# Side-chain requirements for a minibinder against a LytTr domain

This site on a LytTr DNA-binding domain-containing protein from Bacteroidota posed a mixed chemical problem. An exposed strand offered backbone hydrogen bonds, an adjacent helix presented nonpolar side chains, and positively charged lysines bordered both.

Target sequence: MLSKKIIISQQSCIHFVDPEEIIYCKSDNSCTFIHLANGKKLIAVKSLTKIAKEQLCSPMFIRVSQSYLVNKSYVSFINKKTRELVLSNEQSIPYTLTIKELFGLMSANSLSLTD

Starting 91-residue minibinder: QMSLKEIKKLLKEFLKAFESAGEKVKIIEYKDYIHLRLSLKLKGGGNIIMDLDAKDAEDFEELLDIFDIINADEKVKEAAKKTLEILKKKQ

Predicted complex (target, then binder):
């Protein structure tokens, strides 16, 4: 069974989103901006921590700082000097992880809790 | 401490080892320094591009740690160790 769509509720709309379409999420005050691969941006009135824990808890997503949750399949370049990830849409995302932690998470496969 | 010419000579053997192992590396020259642009293969597929300062021993130390995490080719690891030894001697 592949990953199911997640539900993002906005004021008058309910969006069904494939997690693979999400490039990254950004915390902004009490809201979370969800950036999609097609260039669209969704706004959830929910903290990034709650979204990461409740809806995007897959190994596909890396919490690289308090403010950013990144889909690792969209990372193309690591700038050590500026401590930024460069995504496939050329956007730069700051990270607070060590380089070892970052590569460890980038290289991890899907983990089974029990086999 | 090292001239650009000396850095290019030092890196020549590292670059040969990297390319012979099937990995991609590129020299990026700036007016005052040289970077190595590496394409690093991840477990499970995919590549990440990262730059190193060509004369920075600490960058090569971190690279050795990264090579262990991604299970890089032993020839590449050995070449990086040789380069690190030379950089440490020249400070």
């Amino acid at each position: 069974m592949l990953s199911k769509k997640i539900i993002i509720s906005q004021q008058s709309c309910i969006h069904f989103v494939d997690p693979e379409e999400i490039i990254y999420c950004k915390s902004d005050n009490s809201c979370t901006f969800i950036h999609l691969a097609n260039g669209k941006k969704l706004i959830a009135v929910k903290s990034l921590t709650k979204i990461a824990k409740e809806q995007l808890c897959s190994p596909m997503f890396i919490r690289v700082s308090q403010s950013y949750l990144v889909n690792k399949s969209y990372v193309s370049f690591i700038n050590k000097k500026t401590r930024e990830l460069v995504l496939s849409n050329e956007q730069s995302i700051p990270y607070t992880l060590t380089i070892k932690e970052l590569f460890g998470l980038m290289s991890a496969n899907s983990l089974s809790l029990t086999d | 401490q090292m001239s650009l010419k000396e850095i290019k000579k030092l890196l020549k053997e590292f670059l040969k080892a990297f390319e012979s192992a099937g990995e991609k590396v590129k020299i990026i020259e700036y007016k005052d320094y040289i970077h190595l642009r590496l394409s690093l293969k991840l477990k499970g597929g995919g590549n990440i591009i990262m730059d190193l300062d060509a004369k920075d021993a600490e960058d090569f130390e971190e690279l050795l740690d990264i090579f262990d995490i991604i299970n890089a080719d032993e020839k590449v690891k050995e070449a990086a160790k040789k380069t690190l030894e030379i950089l440490k001697k020249k400070q």

All structures and all changes in binding described here were computational predictions, and none was confirmed by measurement.

In the starting model, binder strand 3 paired with the target strand through backbone hydrogen bonds from I49 to target S76 and I78. Binder L40, L42, M50, I66 and I69 surrounded target F103, while acidic residues on binder helix 2 met target K80 and K100. Each mutant was made from the working design, the best binder up to that point, and compared with it.

## Helix 2 and the neighbouring sheet

I69E ranked far worse than the starting design. The isoleucine, on helix 2, had rested against target K100 and F103, and the mutant could not be placed reliably on the target. A carboxylate probably suited the aromatic ring poorly, despite the nearby lysine.

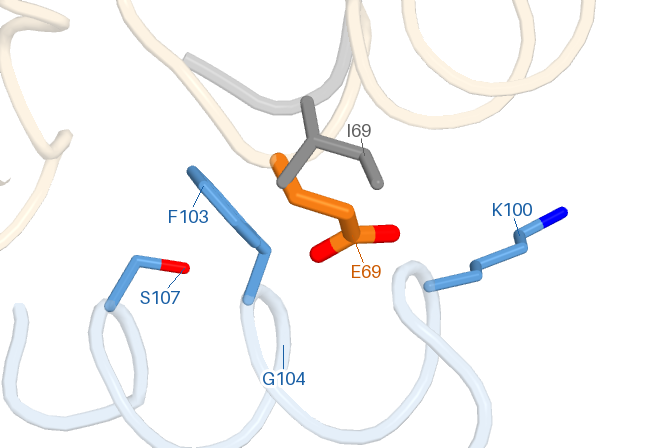
I69E beside target K100, F103, G104 and S107, with the old side chain gray, the new one orange and target residues blue. These views use one predicted model apiece and draw its polar contacts as dashes; the text counts only contacts that most of the models share.

D59W was predicted to diminish binding sharply. D59, also on helix 2, had formed a salt bridge with target K80, which a bulky, neutral indole cannot reproduce. No dependable complex emerged, so the lost charge pair was only a likely cause.

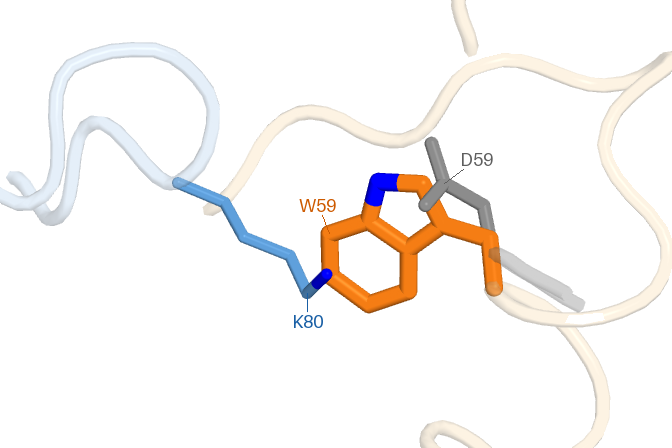
D59W next to target K80.

The combination of L40F, I49R and I70K was a much poorer predicted binder, with an uncertain binding mode. L40 on strand 2 had contacted target F103, the I49 side chain had lain against target F77, and I70 on helix 2 had grazed target F103 and S107. Extra bulk or added positive charge near a lysine-rich site could have been responsible.

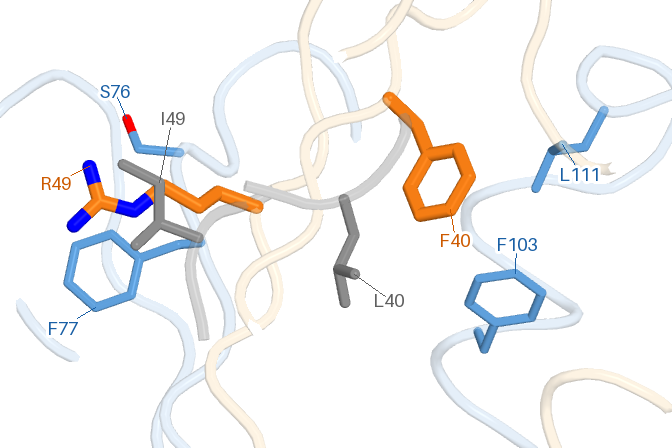
I49R and L40F with target S76, F77, F103 and L111.

K43S was computed to be strongly unfavorable. This loop lysine had made only marginal contact with target S107, yet the serine mutant had no well-defined position on the target. The contacts did not explain so large an effect.

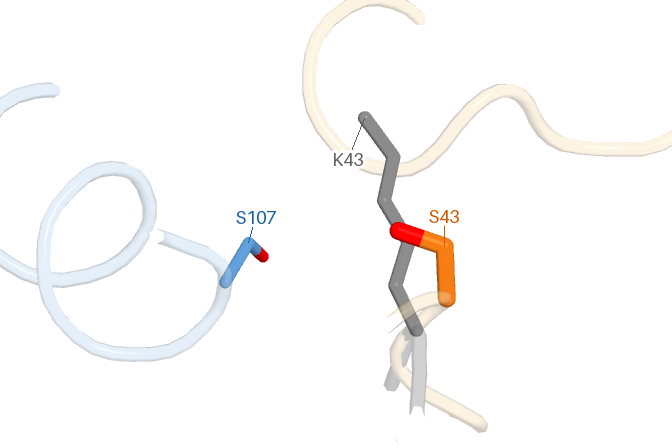
K43S near target S107.

H35D with I66V ranked better and became the working design. On strand 2, H35 had lacked a stable partner, whereas D35 formed a salt bridge with target K81. On helix 2, the smaller V66 stayed against target F103 but gave up target I99, which binder M50 now reached. The new charge pair, the repacking or both may have helped.

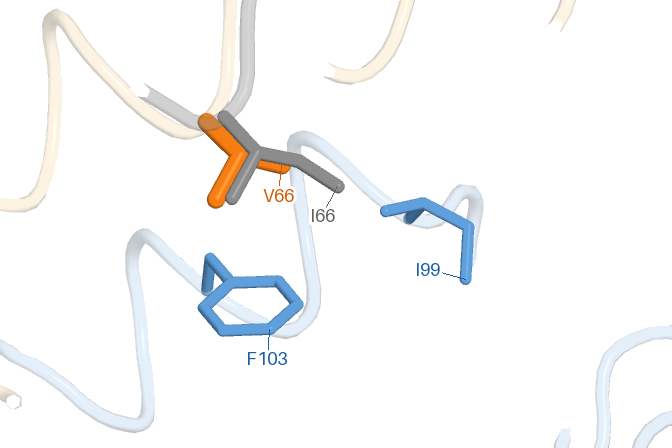
I66V beside target I99 and F103.

Together, L40M, D65E and I69W were predicted to be very harmful. L40 and I69 had flanked target F103, and D65 and I69 had leaned on target K100. No trustworthy arrangement replaced these contacts. Tryptophan may have been too large for the space, although its effect was not separated from the others.

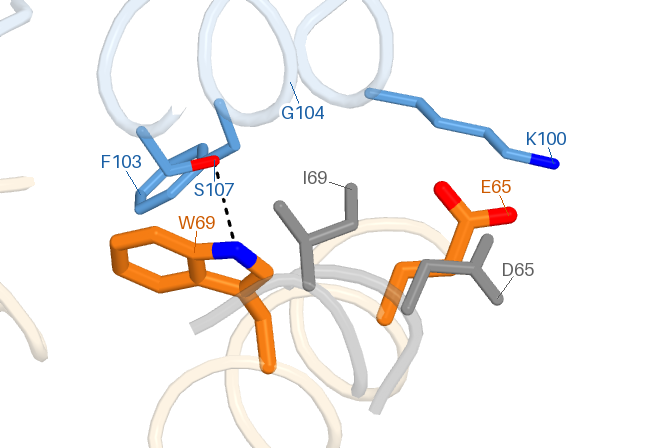
I69W and D65E with target K100, F103, G104 and S107.

## The acidic rim and the paired strand

The double mutant carrying D51N and E62R ranked far below the working design. D51 on strand 3 had lain against target F77, while E62 on helix 2 had formed a salt bridge with target K80 and touched I99. The new geometry was unreliable, but both mutations removed negative charge, and arginine might have repelled that lysine.

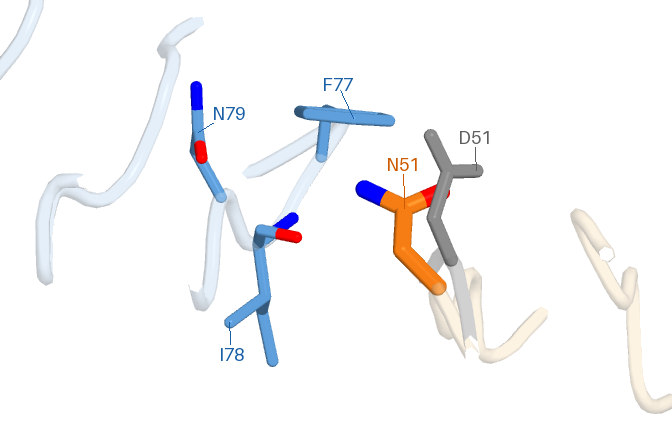
D51N, laid onto the earlier design's pose, with target F77, I78 and N79.

Pairing N47K with D65K was predicted to diminish binding greatly. N47 on strand 3 had only brushed target V75 and S76, and D65 had sat against target K100. The mutant found no convincing orientation, plausibly because it brought more lysines toward a surface already bearing positive charge.

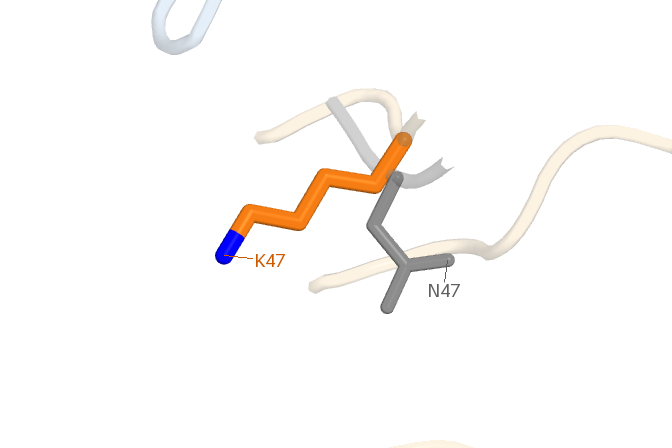
N47K, laid onto the earlier design's pose, with no target residue close enough to be drawn.

L40A, D59Y and V66A jointly gave a far poorer predicted binder, whose interface could not be modelled with confidence. The alanines shortened side chains that had covered target F103, and tyrosine removed a charged partner of target K80. Tryptophan had already fared badly at position 59, so losing that aspartate might have been sufficient.

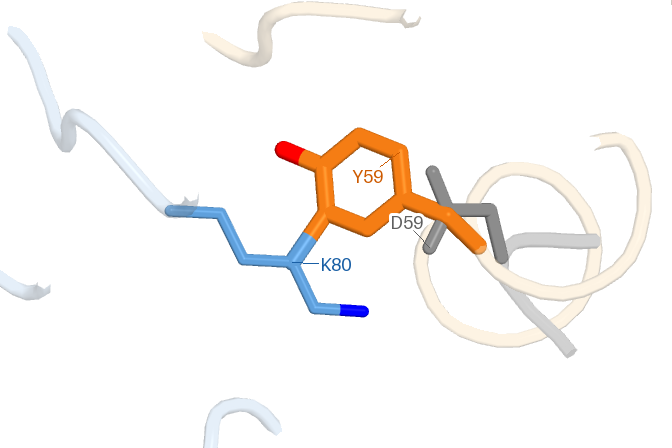
D59Y next to target K80.

The mutant combining I49T, L52I and I70T was computed to be highly unfavorable. I49 had paired with the target strand and contacted F77, whereas L52 on strand 3 had only skimmed target K80, and I70 target F103 and S107. No reliable complex was obtained. Threonine retains the backbone groups needed for pairing, so reduced nonpolar packing, perhaps within the binder itself, was one possible cause.

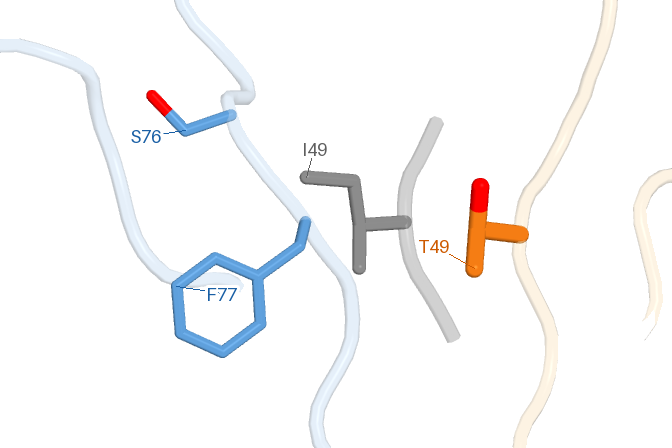
I49T with target S76 and F77.

E62Y plus I70E ranked much worse and left the binder's placement in doubt. Tyrosine could not keep the salt bridge from E62 to target K80, and glutamate at position 70 introduced a charge near target F103. Either mutation could have accounted for the drop.

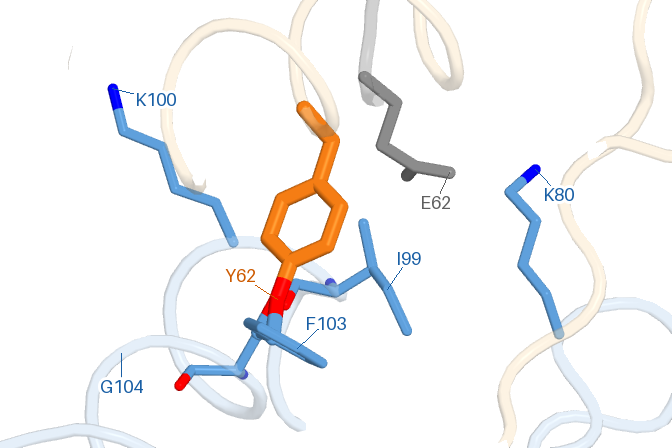
E62Y among target K80, I99, K100, F103 and G104.

D35L was predicted to be harmful, though less severely. The salt bridge to target K81 disappeared, leucine found no lasting contact, and binder M50 lost touch with target I99. This single mutation suggested that the aspartate had contributed to the earlier gain, without establishing what I66V had added.

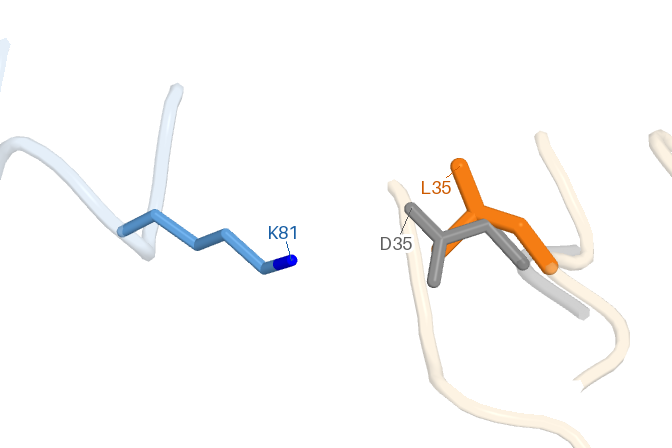
D35L near target K81.

## The nonpolar patch and strand 3

I70M ranked far worse than the working design, which still carried only H35D and I66V. Isoleucine had sat at the fringe of target F103 and S107. Methionine settled directly against F103, while binder L42 lost its contact with that ring. The longer, flexible side chain may have disturbed packing that was worth more than the contact it added.

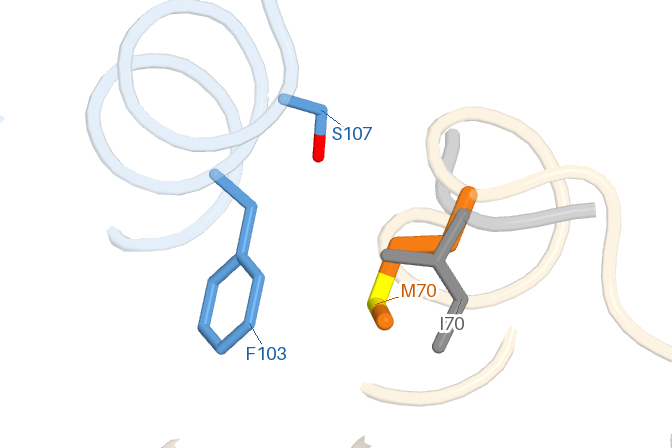
I70M with target F103 and S107.

I48V was predicted to boost binding and was carried forward. On strand 3, isoleucine had contacted target V75, I78, F103 and M106. Valine kept I78 and F103, released V75 and M106, and picked up F77. One carbon smaller but still β-branched and suited to a strand, it may have let the paired strands fit together more comfortably.

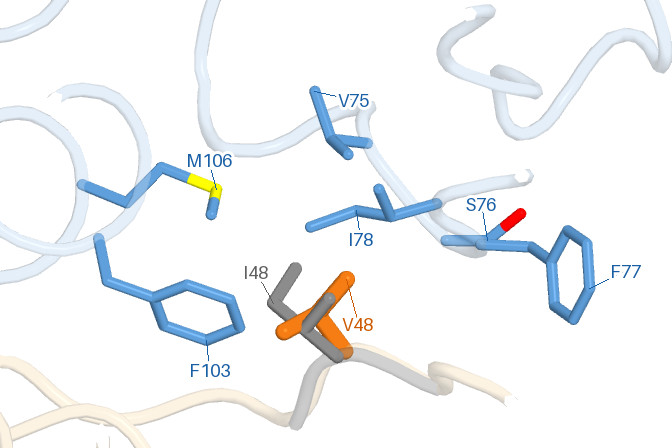
I48V among target V75, S76, F77, I78, F103 and M106.

G45V, I49A and V76Q together made a better predicted binder, and all three entered the working design. G45 on strand 3 had made no persistent contact, but valine reached target K72 and M106. A49 preserved the backbone hydrogen bonds to target S76 and I78 and the contact with F77. Binder position 76, on helix 3, had no stable target contact before or after, and binder V48 lost target F77 and F103. The added nonpolar surface at position 45 was a plausible benefit, but no mutant isolated it.

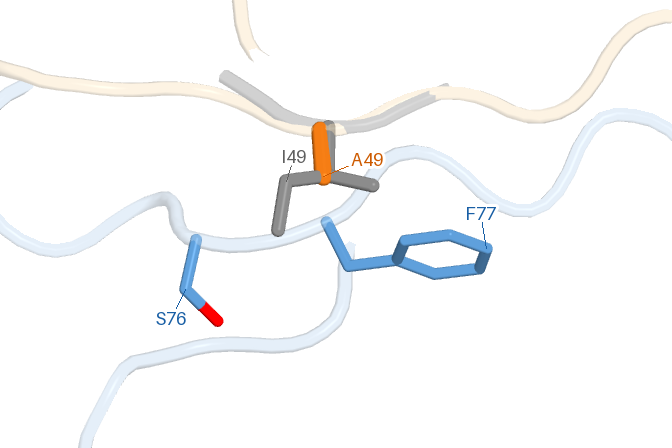
I49A beside target S76 and F77.

D51E was computed to be markedly unfavorable and was not kept. Glutamate retained both the charge and the contact with target F77, but the adjacent binder residue M50 lost target K80 and I99. The extra methylene may have shifted strand 3 enough to loosen its neighbour's packing.

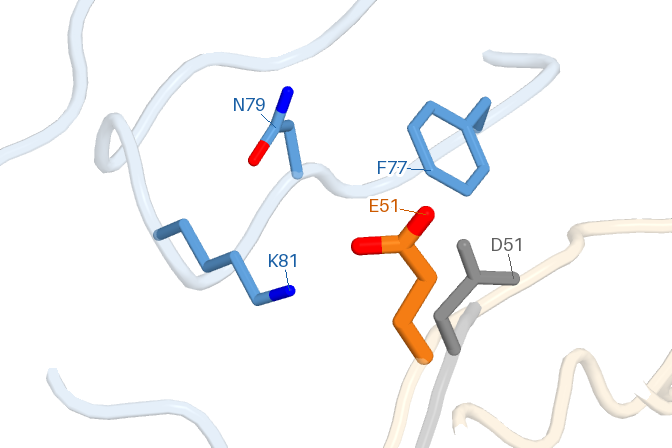
D51E with target F77, N79 and K81.

## The interface as a whole

The best design carried H35D, G45V, I48V, I49A, I66V and V76Q, and it ranked far better than the start, with a confidently predicted interface.

Final sequence: QMSLKEIKKLLKEFLKAFESAGEKVKIIEYKDYIDLRLSLKLKGVGNVAMDLDAKDAEDFEELLDVFDIINADEKQKEAAKKTLEILKKKQ

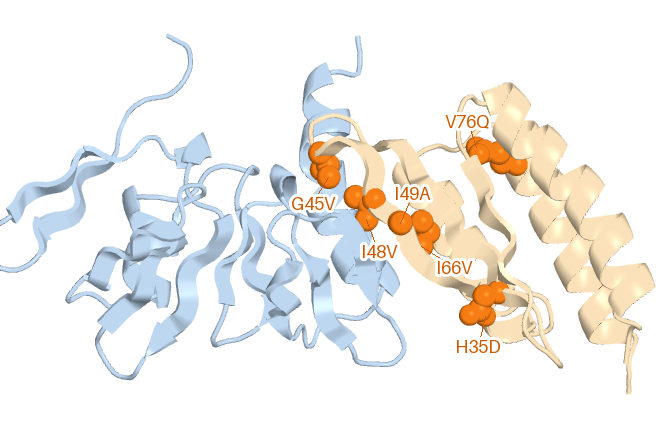
The whole final complex, with the target pale blue, the binder pale orange and side chains that differ from the start as orange spheres.

The predictions favored a binder that paired its backbone with target S76 and I78 through position 49, where alanine sufficed in the final design. Along that strand, they favored valines at 45 and 48, facing target M106 and I78 respectively, and aspartate over glutamate at 51. Target F103 was enclosed by medium-sized nonpolar side chains: binder L40, L42, M50, V66 and I69. Around this patch, the preferred designs placed acids opposite lysines, with binder D35 meeting target K81, D59 and E62 meeting K80, and D65 lying against K100.

The predictions argued against removing or reversing those acidic charges, placing a charge beside target F103, or replacing binder K43 or I70 despite their slight contact with the target. The evidence was most direct at binder positions 35, 43, 48, 51, 59, 69 and 70, where single mutations were tested. Elsewhere, it rested on combined mutations or on modelled contacts alone.